Side-chain swaps in a minibinder against a bacterial CoA pyrophosphatase

This site on a bacterial CoA pyrophosphatase poses a mixed chemical problem: a binder must cover exposed tryptophan and leucine side chains while accommodating the polar backbone of the loops around them. All structures and binding outcomes described here are computed, not measured.

Target sequence: MLRESAVLVPIFRDAAGELRVVMVHRGSRGAHGGQLAFPGGKHDPEDATLLATALRETREEVGLTTASIEVLAPLPVIETLTTGFRITPFLARIIPPPTWKFQQPEIAGVLEIPLRHLADPATFGEEEWQLPGWAAPARVSFWRVGPHHLWGASYRILRPLLPRLLAGEWTF

Starting binder, 69 residues: DERMAMLIEIFEENIDDQLANLTEETIDGMERFLRRVKKVSPIAFVSFLKKIEEHGSKEAMELRKRLLQ

A model of the two together, with the target as the first chain:
Amino acid sequence: MLRESAVLVPIFRDAAGELRVVMVHRGSRGAHGGQLAFPGGKHDPEDATLLATALRETREEVGLTTASIEVLAPLPVIETLTTGFRITPFLARIIPPPTWKFQQPEIAGVLEIPLRHLADPATFGEEEWQLPGWAAPARVSFWRVGPHHLWGASYRILRPLLPRLLAGEWTF
Amino acid sequence: DERMAMLIEIFEENIDDQLANLTEETIDGMERFLRRVKKVSPIAFVSFLKKIEEHGSKEAMELRKRLLQ
């Protein structure tokens, strides 16, 4: 049984007219540094909707309030079989604050990633990994974002969305 | 285990290729991997078993048979 969760996909146009997506760098106390992820989290019983979950978690994690958020559309659901979550993403136009105030230690940083950077072919990486016991090499796709690789659930959400954003399907 | 979570996610994206390339020589390794998946994420394991059954090749059905033992 999958547990419900929701994330916000926050987009804004900066002063130079460039579209940017906001992501968090999650902190980790374990063996790995945190991944790049969208703000969001688990549904709580007190959330009236999954959108309410996304908005609550976004406020808690990065301090962005509903006055600065215009939700544009739900996006296709992603399921993470390893953690047992069903993730409902919501596309949003935002007004970013001058300085991000994020919830430490859970959030290690906030990134405003230019969509143009993600669209650059040099940003895309695809490696073939020969894993012990697998019948064929695995293809691992990601985007390079500074010292980070953007991959996994967040990549699965953003990868099909990027061409739609660049084509102007929504106004920001 | 974050490493197994990563491998399961990669496998989900590659399972069709893995099944298409399954041979007598690779089936043992794939069985060992999927038994580790079962231990870490029974939900993922059940999902992968269904895909193995839907693929339906001789090797896929032999793999399924082993995993159900």
């Amino acid at each position: 049984m999958l547990r419900e969760s929701a994330v916000l996909v926050p987009i804004f146009r900066d002063a130079a007219g460039e579209l940017r997506v906001v992501m968090v760098h999650r902190g980790s106390r374990g063996a790995h540094g945190g991944q790049l992820a969208f703000p969001g989290g688990k549904h709580d019983p007190e959330d009236a909707t999954l959108l309410a979950t996304a908005l609550r978690e976004t406020r808690e994690e990065v301090g962005l309030t509903t006055a600065s958020i215009e939700v544009l559309a739900p996006l296709p659901v992603i399921e993470t079989l390893t953690t047992g979550f069903r993730i409902t993403p919501f596309l949003a136009r935002i007004i970013p604050p001058p300085t991000w105030k994020f919830q430490q230690p859970e959030i290690a940083g906030v990134l405003e990633i230019p969509l143009r950077h993600l669209a650059d072919p040099a940003t895309f990486g695809e490696e073939e990994w020969q894993l012990p016991g697998w019948a064929a090499p695995a293809r691992v796709s990601f985007w390079r974002v500074g010292p980070h690789h953007l991959w996994g659930a967040s990549y699965r959400i953003l990868r099909p969305l990027l061409p739609r954003l660049l084509a102007g399907e929504w106004t920001f | 285990d974050e490493r197994m979570a990563m491998l399961i996610e990669i496998f989900e994206e590659n399972i069709d290729d893995q099944l298409a390339n399954l041979t007598e020589e690779t089936i043992d390794g794939m069985e060992r991997f999927l038994r580790r998946v079962k231990k870490v994420s029974p939900i993922a394991f059940v999902s992968f078993l269904k895909k193995i059954e839907e693929h339906g090749s001789k090797e896929a059905m032999e793999l399924r048979k082993r995993l159900l033992q």

The binder's first helix runs from the target's Leu81 and Thr82, past Trp151 and Trp129, to the loop bearing Trp134. Its second helix meets that loop, and its third lies against Leu81. Each variant is compared with the reference, the best design up to that point.

Swapping Thr26 to Lys, Ile43 to Arg and Ser47 to Val together is predicted to be advantageous. In the second helix, Lys26 keeps threonine's contact with the target's Ala135 and adds a hydrogen bond to its backbone. In the third, Arg43 trades packing on the target's Leu2 for contact with Gly84 and a hydrogen bond to the Met1 backbone. Val47 loses serine's contact with Leu81. The new hydrogen bonds may explain the gain, though the swaps share the credit, and all three enter the reference.

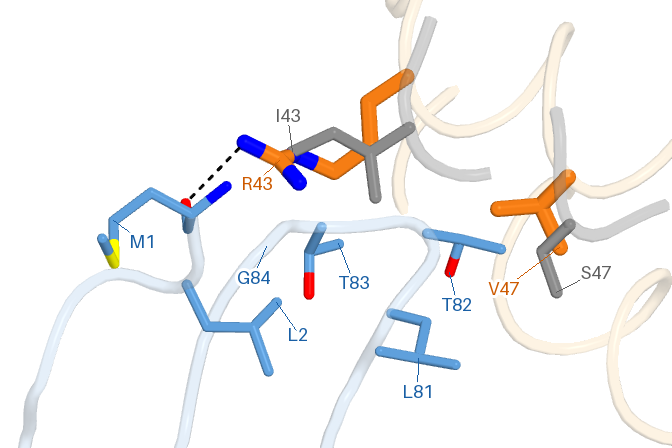
Ile43 to Arg and Ser47 to Val near the target's Met1, Leu2 and Leu81 to Gly84, with old side chains gray, new ones orange and target residues blue. Dashes in these pictures mark polar contacts in a single prediction; only those that persist from model to model count as bonds in the text.

Met30 to Arg, in the second helix, is predicted to be severely damaging. Methionine lies against the target's Trp134 and Ala135, with a backbone-to-backbone hydrogen bond to Gly133, whereas the variant cannot be placed reliably on the target. A charged group probably suits this nonpolar contact poorly.

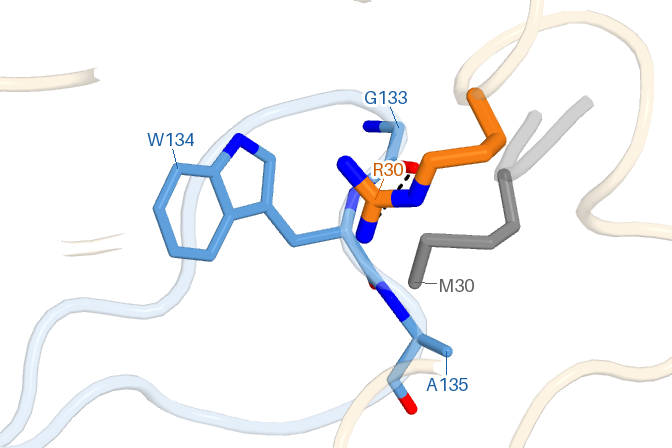
Met30 to Arg beside the target's Gly133, Trp134 and Ala135.

Ala44 to Arg, in the third helix, is expected to hurt greatly. Alanine has no persistent target contact in this reference, yet arginine leaves the binding mode uncertain. Lost contacts cannot explain this, but there may be too little room beside the target's Leu81 loop.

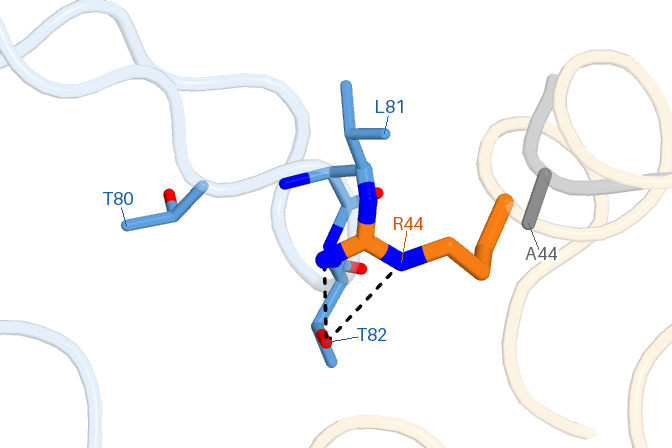
Ala44 to Arg near the target's Thr80, Leu81 and Thr82.

With Asn14 changed to Arg in the first helix, the design is a poorer predicted binder. Both residues hydrogen-bond to the backbone of the target's Arg139, but only asparagine also rests on Ala138. That loss, or a like charge near Arg139, could be responsible. Asn14 stays.

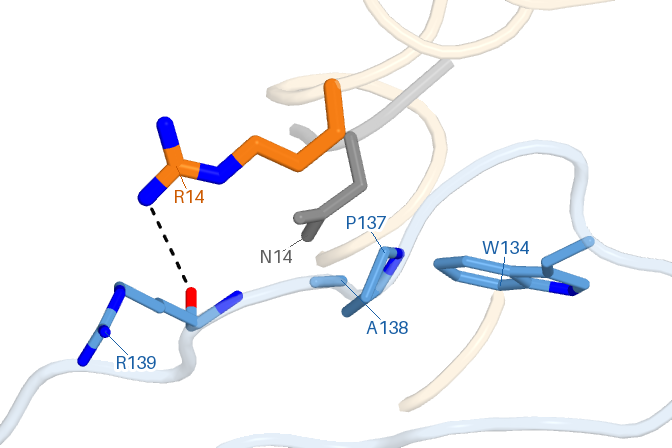
Asn14 to Arg with the target's Trp134, Pro137, Ala138 and Arg139.

Lys51 to Phe, in the third helix, is predicted to be beneficial. Lysine has no lasting contact, while the phenyl ring sits against the target's Leu81, plausibly shielding it from water. The binder's Glu12 gains a hydrogen bond to the Leu81 backbone, and its Arg43 and Val47 reach Thr82, although its Glu13 loses a salt bridge to the target's Arg156. Phe51 joins the reference.

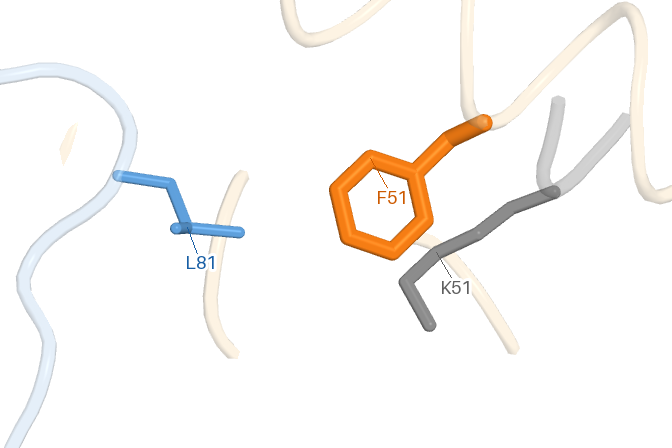
Lys51 to Phe beside the target's Leu81.

The combination of Glu13 to Asp, Leu22 to Phe and Arg43 to Lys is predicted to be very harmful. In the reference, Glu13 only grazes the target's Gly152 and Arg156, Leu22 contacts Ala135, and Arg43 lies along Thr82 and Gly84. The variant has no dependable placement, so the cause cannot be traced to one swap, even though all charges are preserved.

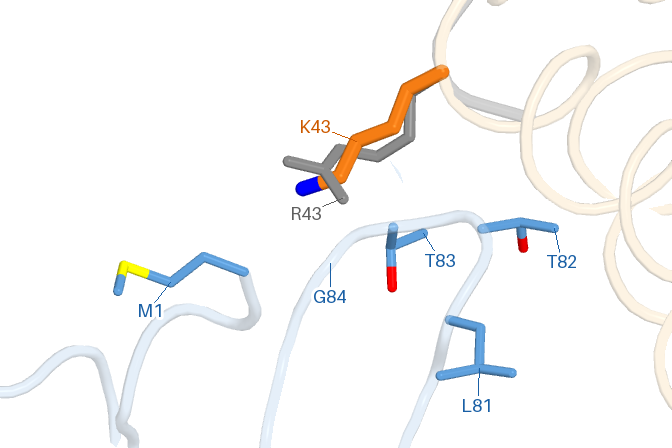
Arg43 to Lys, with the variant overlaid on the earlier design's pose, near the target's Met1 and Leu81 to Gly84.

Glu12 to Phe, in the first helix, is predicted to be deleterious. Glutamate packs against the target's Leu81 and Thr82 and hydrogen-bonds to both backbones and to the threonine side chain. Phenylalanine retains only the Leu81 packing. The binder's Glu9 takes up the backbone bonds but lets go of the target's His32 and Trp151, so the compensation appears incomplete.

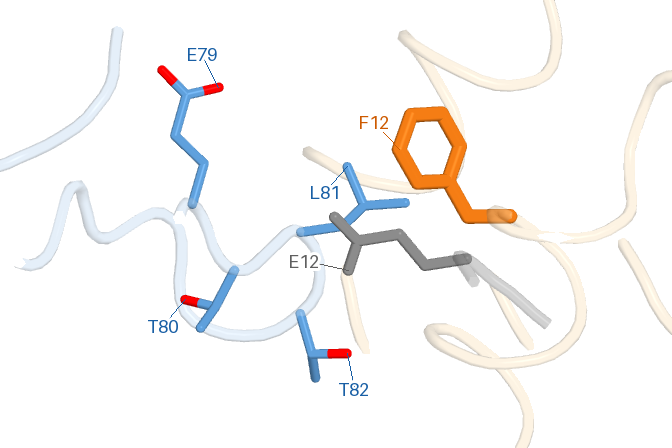
Glu12 to Phe with the target's Glu79, Thr80, Leu81 and Thr82.

Changing Gly29 to Arg in the second helix is expected to hurt. Glycine hardly reaches the target's Gly133, whereas arginine packs against it. The added contact does not explain the decline, and Gly29 is retained.

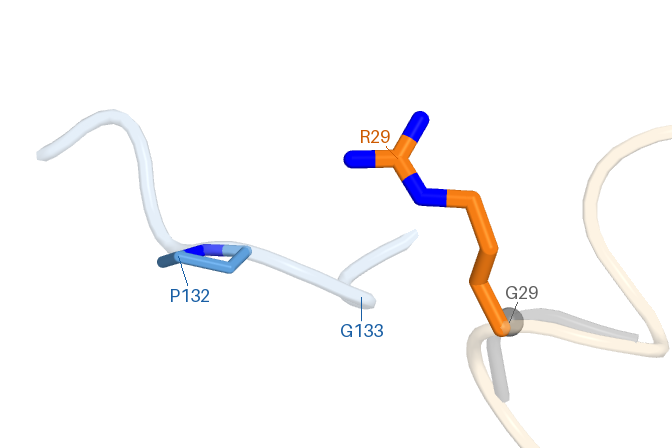
Gly29 to Arg near the target's Pro132 and Gly133.

Phe33 to Trp, also in the second helix, makes a much better predicted binder. Both rings contact the target's Trp134, and no new partner appears. The larger indole may cover that tryptophan more fully, though the contacts alone do not account for so large a gain. Trp33 is carried forward.

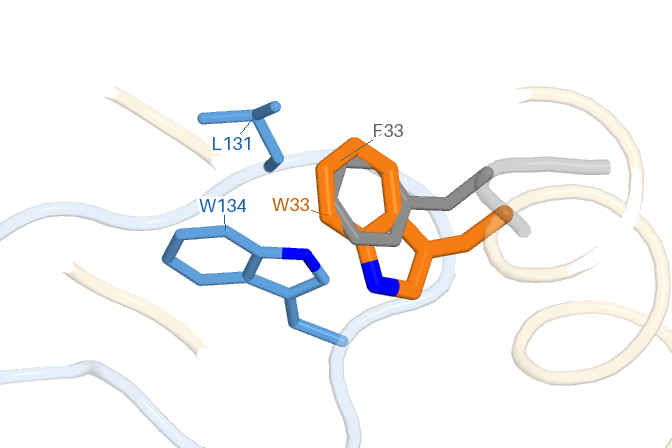
Phe33 to Trp beside the target's Leu131 and Trp134.

Returning Arg43 to Ile is predicted to be highly damaging. Arginine now hydrogen-bonds to the target's Met1 backbone and extends along Thr82, Thr83 and Gly84, while isoleucine only brushes Met1, Leu2 and Gly84. The binder's Glu12 also loses its bond to the Thr82 side chain, and its Val47 and Phe48 lose contact with that residue. Arginine therefore seems to steady the whole patch.

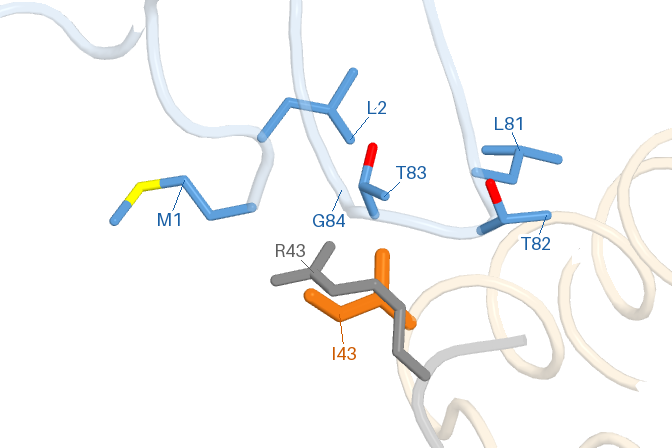
Arg43 to Ile with the target's Met1, Leu2 and Leu81 to Gly84.

Leu22 to Met, in the loop after the first helix, is predicted to be neutral. Either side chain rests on the target's Ala135, suggesting that these similarly sized nonpolar groups are interchangeable here. The reference keeps leucine.

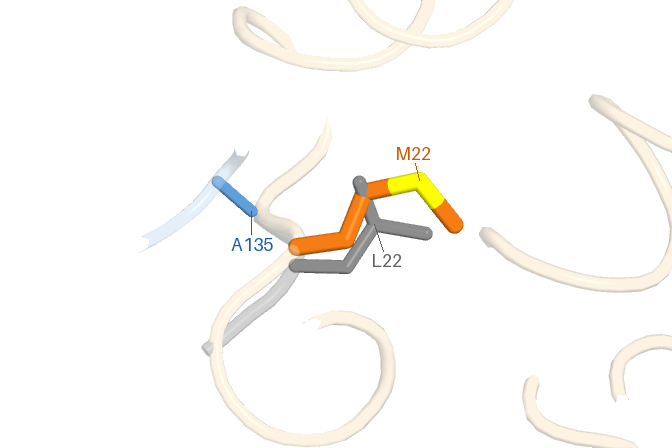
Leu22 to Met beside the target's Ala135.

Together, Glu2 to Tyr, Asn14 to Tyr and Arg43 to Trp yield a poorer predicted binder. Tyr2 contacts the target's His32 and Gly33, where glutamate only skimmed nearby residues. Tyr14 keeps asparagine's contacts and adds packing on Arg139 and Val140. Trp43 retains Thr82 and bonds to the Leu81 backbone, but gives up Met1, Thr83 and Gly84. The binder's Leu7 also leaves the target's Trp134. These losses may outweigh the added aromatic contact, but no swap can be singled out.

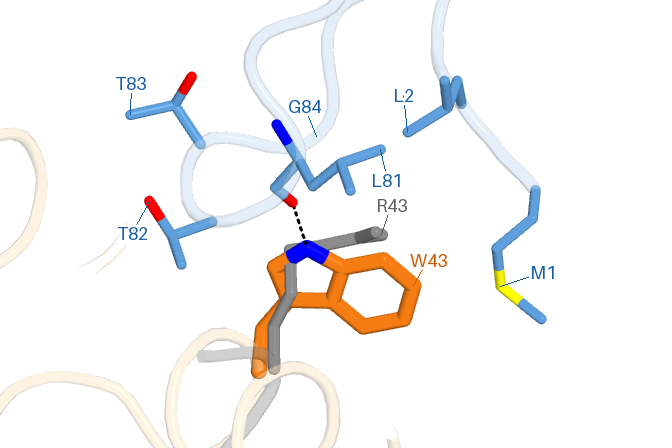
Arg43 to Trp near the target's Met1, Leu2 and Leu81 to Gly84.

Combining Leu7 to Val, Glu12 to Asp and Ala44 to Asn is predicted to be strongly deleterious. In the reference, Leu7 spans the target's Trp129, Leu131 and Trp134, Glu12 bonds to the Leu81 loop, and Ala44 now touches Thr82. The variant's position on the target is uncertain. Shorter reach at 7 and 12 or crowding at 44 could each contribute.

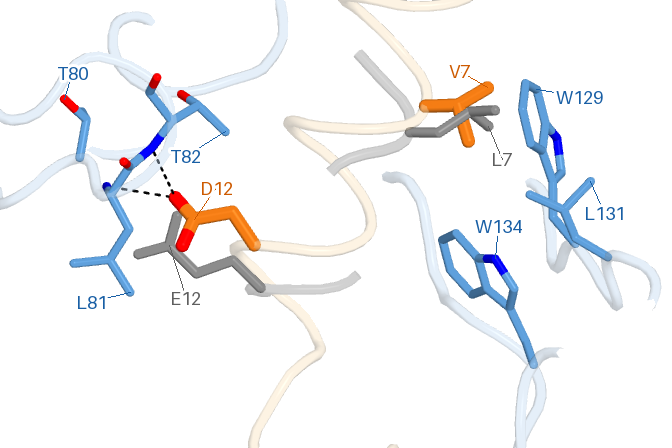
Glu12 to Asp and Leu7 to Val with the target's Thr80 to Thr82, Trp129, Leu131 and Trp134.

Glu12 to Arg is expected to hurt badly. Arginine contacts the target's Leu81 but makes none of glutamate's hydrogen bonds, probably because it cannot accept them from backbone amides or a hydroxyl. The binder's Arg43 and Ala44 both lose Thr82, and Arg43 loses Thr83 as well.

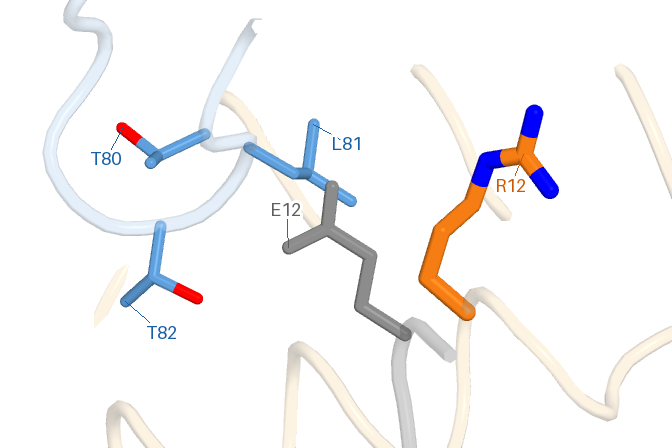
Glu12 to Arg beside the target's Thr80, Leu81 and Thr82.

A variant carrying Glu12 to Asp, Val47 to Ser and Phe51 to Lys is a much poorer predicted binder. Asp12 touches the target's Leu81 without glutamate's hydrogen bonds, perhaps because it is too short. Ser47 keeps Leu81 but loses Thr82, and Lys51 loses Leu81. The binder's Arg43 shifts from Thr82 and Thr83 toward Leu2, and its Glu9 exchanges Trp151 for a salt bridge to Arg156. The swaps cannot be separated, but together they appear to loosen the hold on the Leu81 loop.

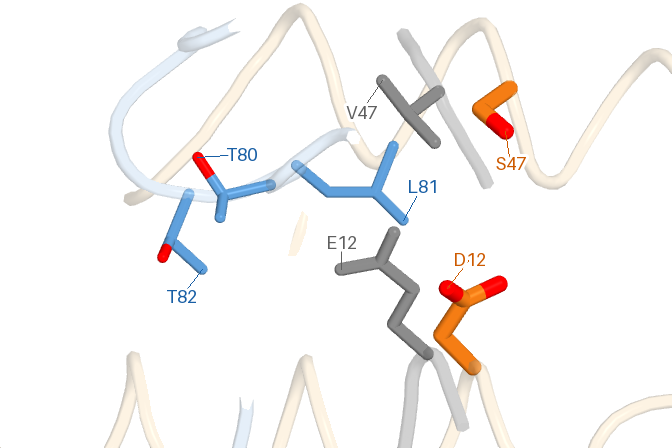
Glu12 to Asp and Val47 to Ser near the target's Thr80, Leu81 and Thr82.

Gln18 to His, in the first helix, is predicted to be markedly harmful. Both residues pack on the target's Trp134 and Ala136, but glutamine hydrogen-bonds to the backbones of Ala135 and Ala136, and histidine only to the latter. The rigid ring probably cannot match the amide's geometry. Gln18 stays.

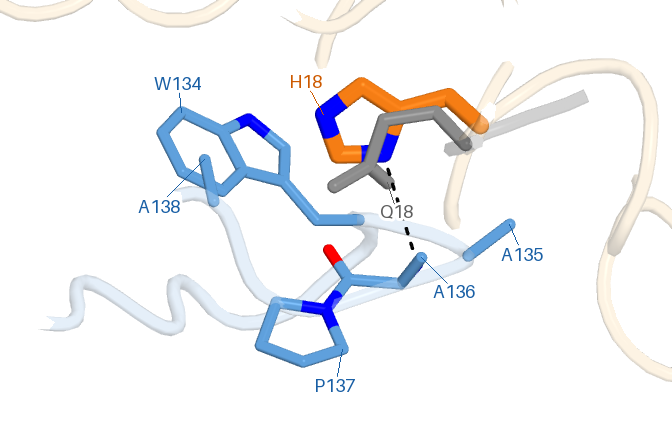
Gln18 to His against the target's loop from Trp134 to Ala138.

The best design overall carries Thr26 to Lys, Phe33 to Trp, Ile43 to Arg, Ser47 to Val and Lys51 to Phe. It is a far better predicted binder than the starting design, with a confidently modelled interface.

Final sequence: DERMAMLIEIFEENIDDQLANLTEEKIDGMERWLRRVKKVSPRAFVVFLKFIEEHGSKEAMELRKRLLQ

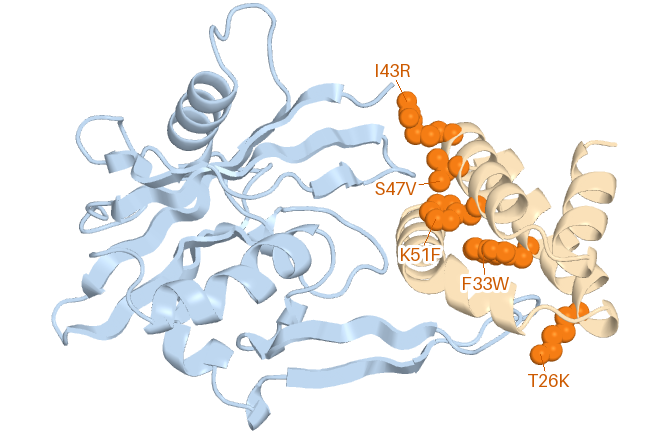
The final complex, with the target pale blue, the binder pale orange and side chains that differ from the start as orange spheres.

The predictions favor a binder that combines nonpolar cover with backbone hydrogen bonds at two target loops. Around the target's Trp134, they favor a large aromatic at binder position 33, nonpolar methionine at 30, and the amides of Gln18 and Asn14 facing the backbone. Position 22 accepts leucine or methionine. The binder's Met6, Leu7, Ile10 and Phe11 line the target's tryptophans, though none is tested alone.

At the target's Leu81 to Gly84 loop, the predictions favor a full-length glutamate at binder position 12, arginine at 43, an aromatic at 51 and a small residue at 44. The binder's Lys26 and Val47 are supported only as part of a group. The swaps to avoid are arginine at 12, 14, 29, 30 or 44, and those that give up backbone hydrogen bonds, such as Phe12, His18 and Ile43.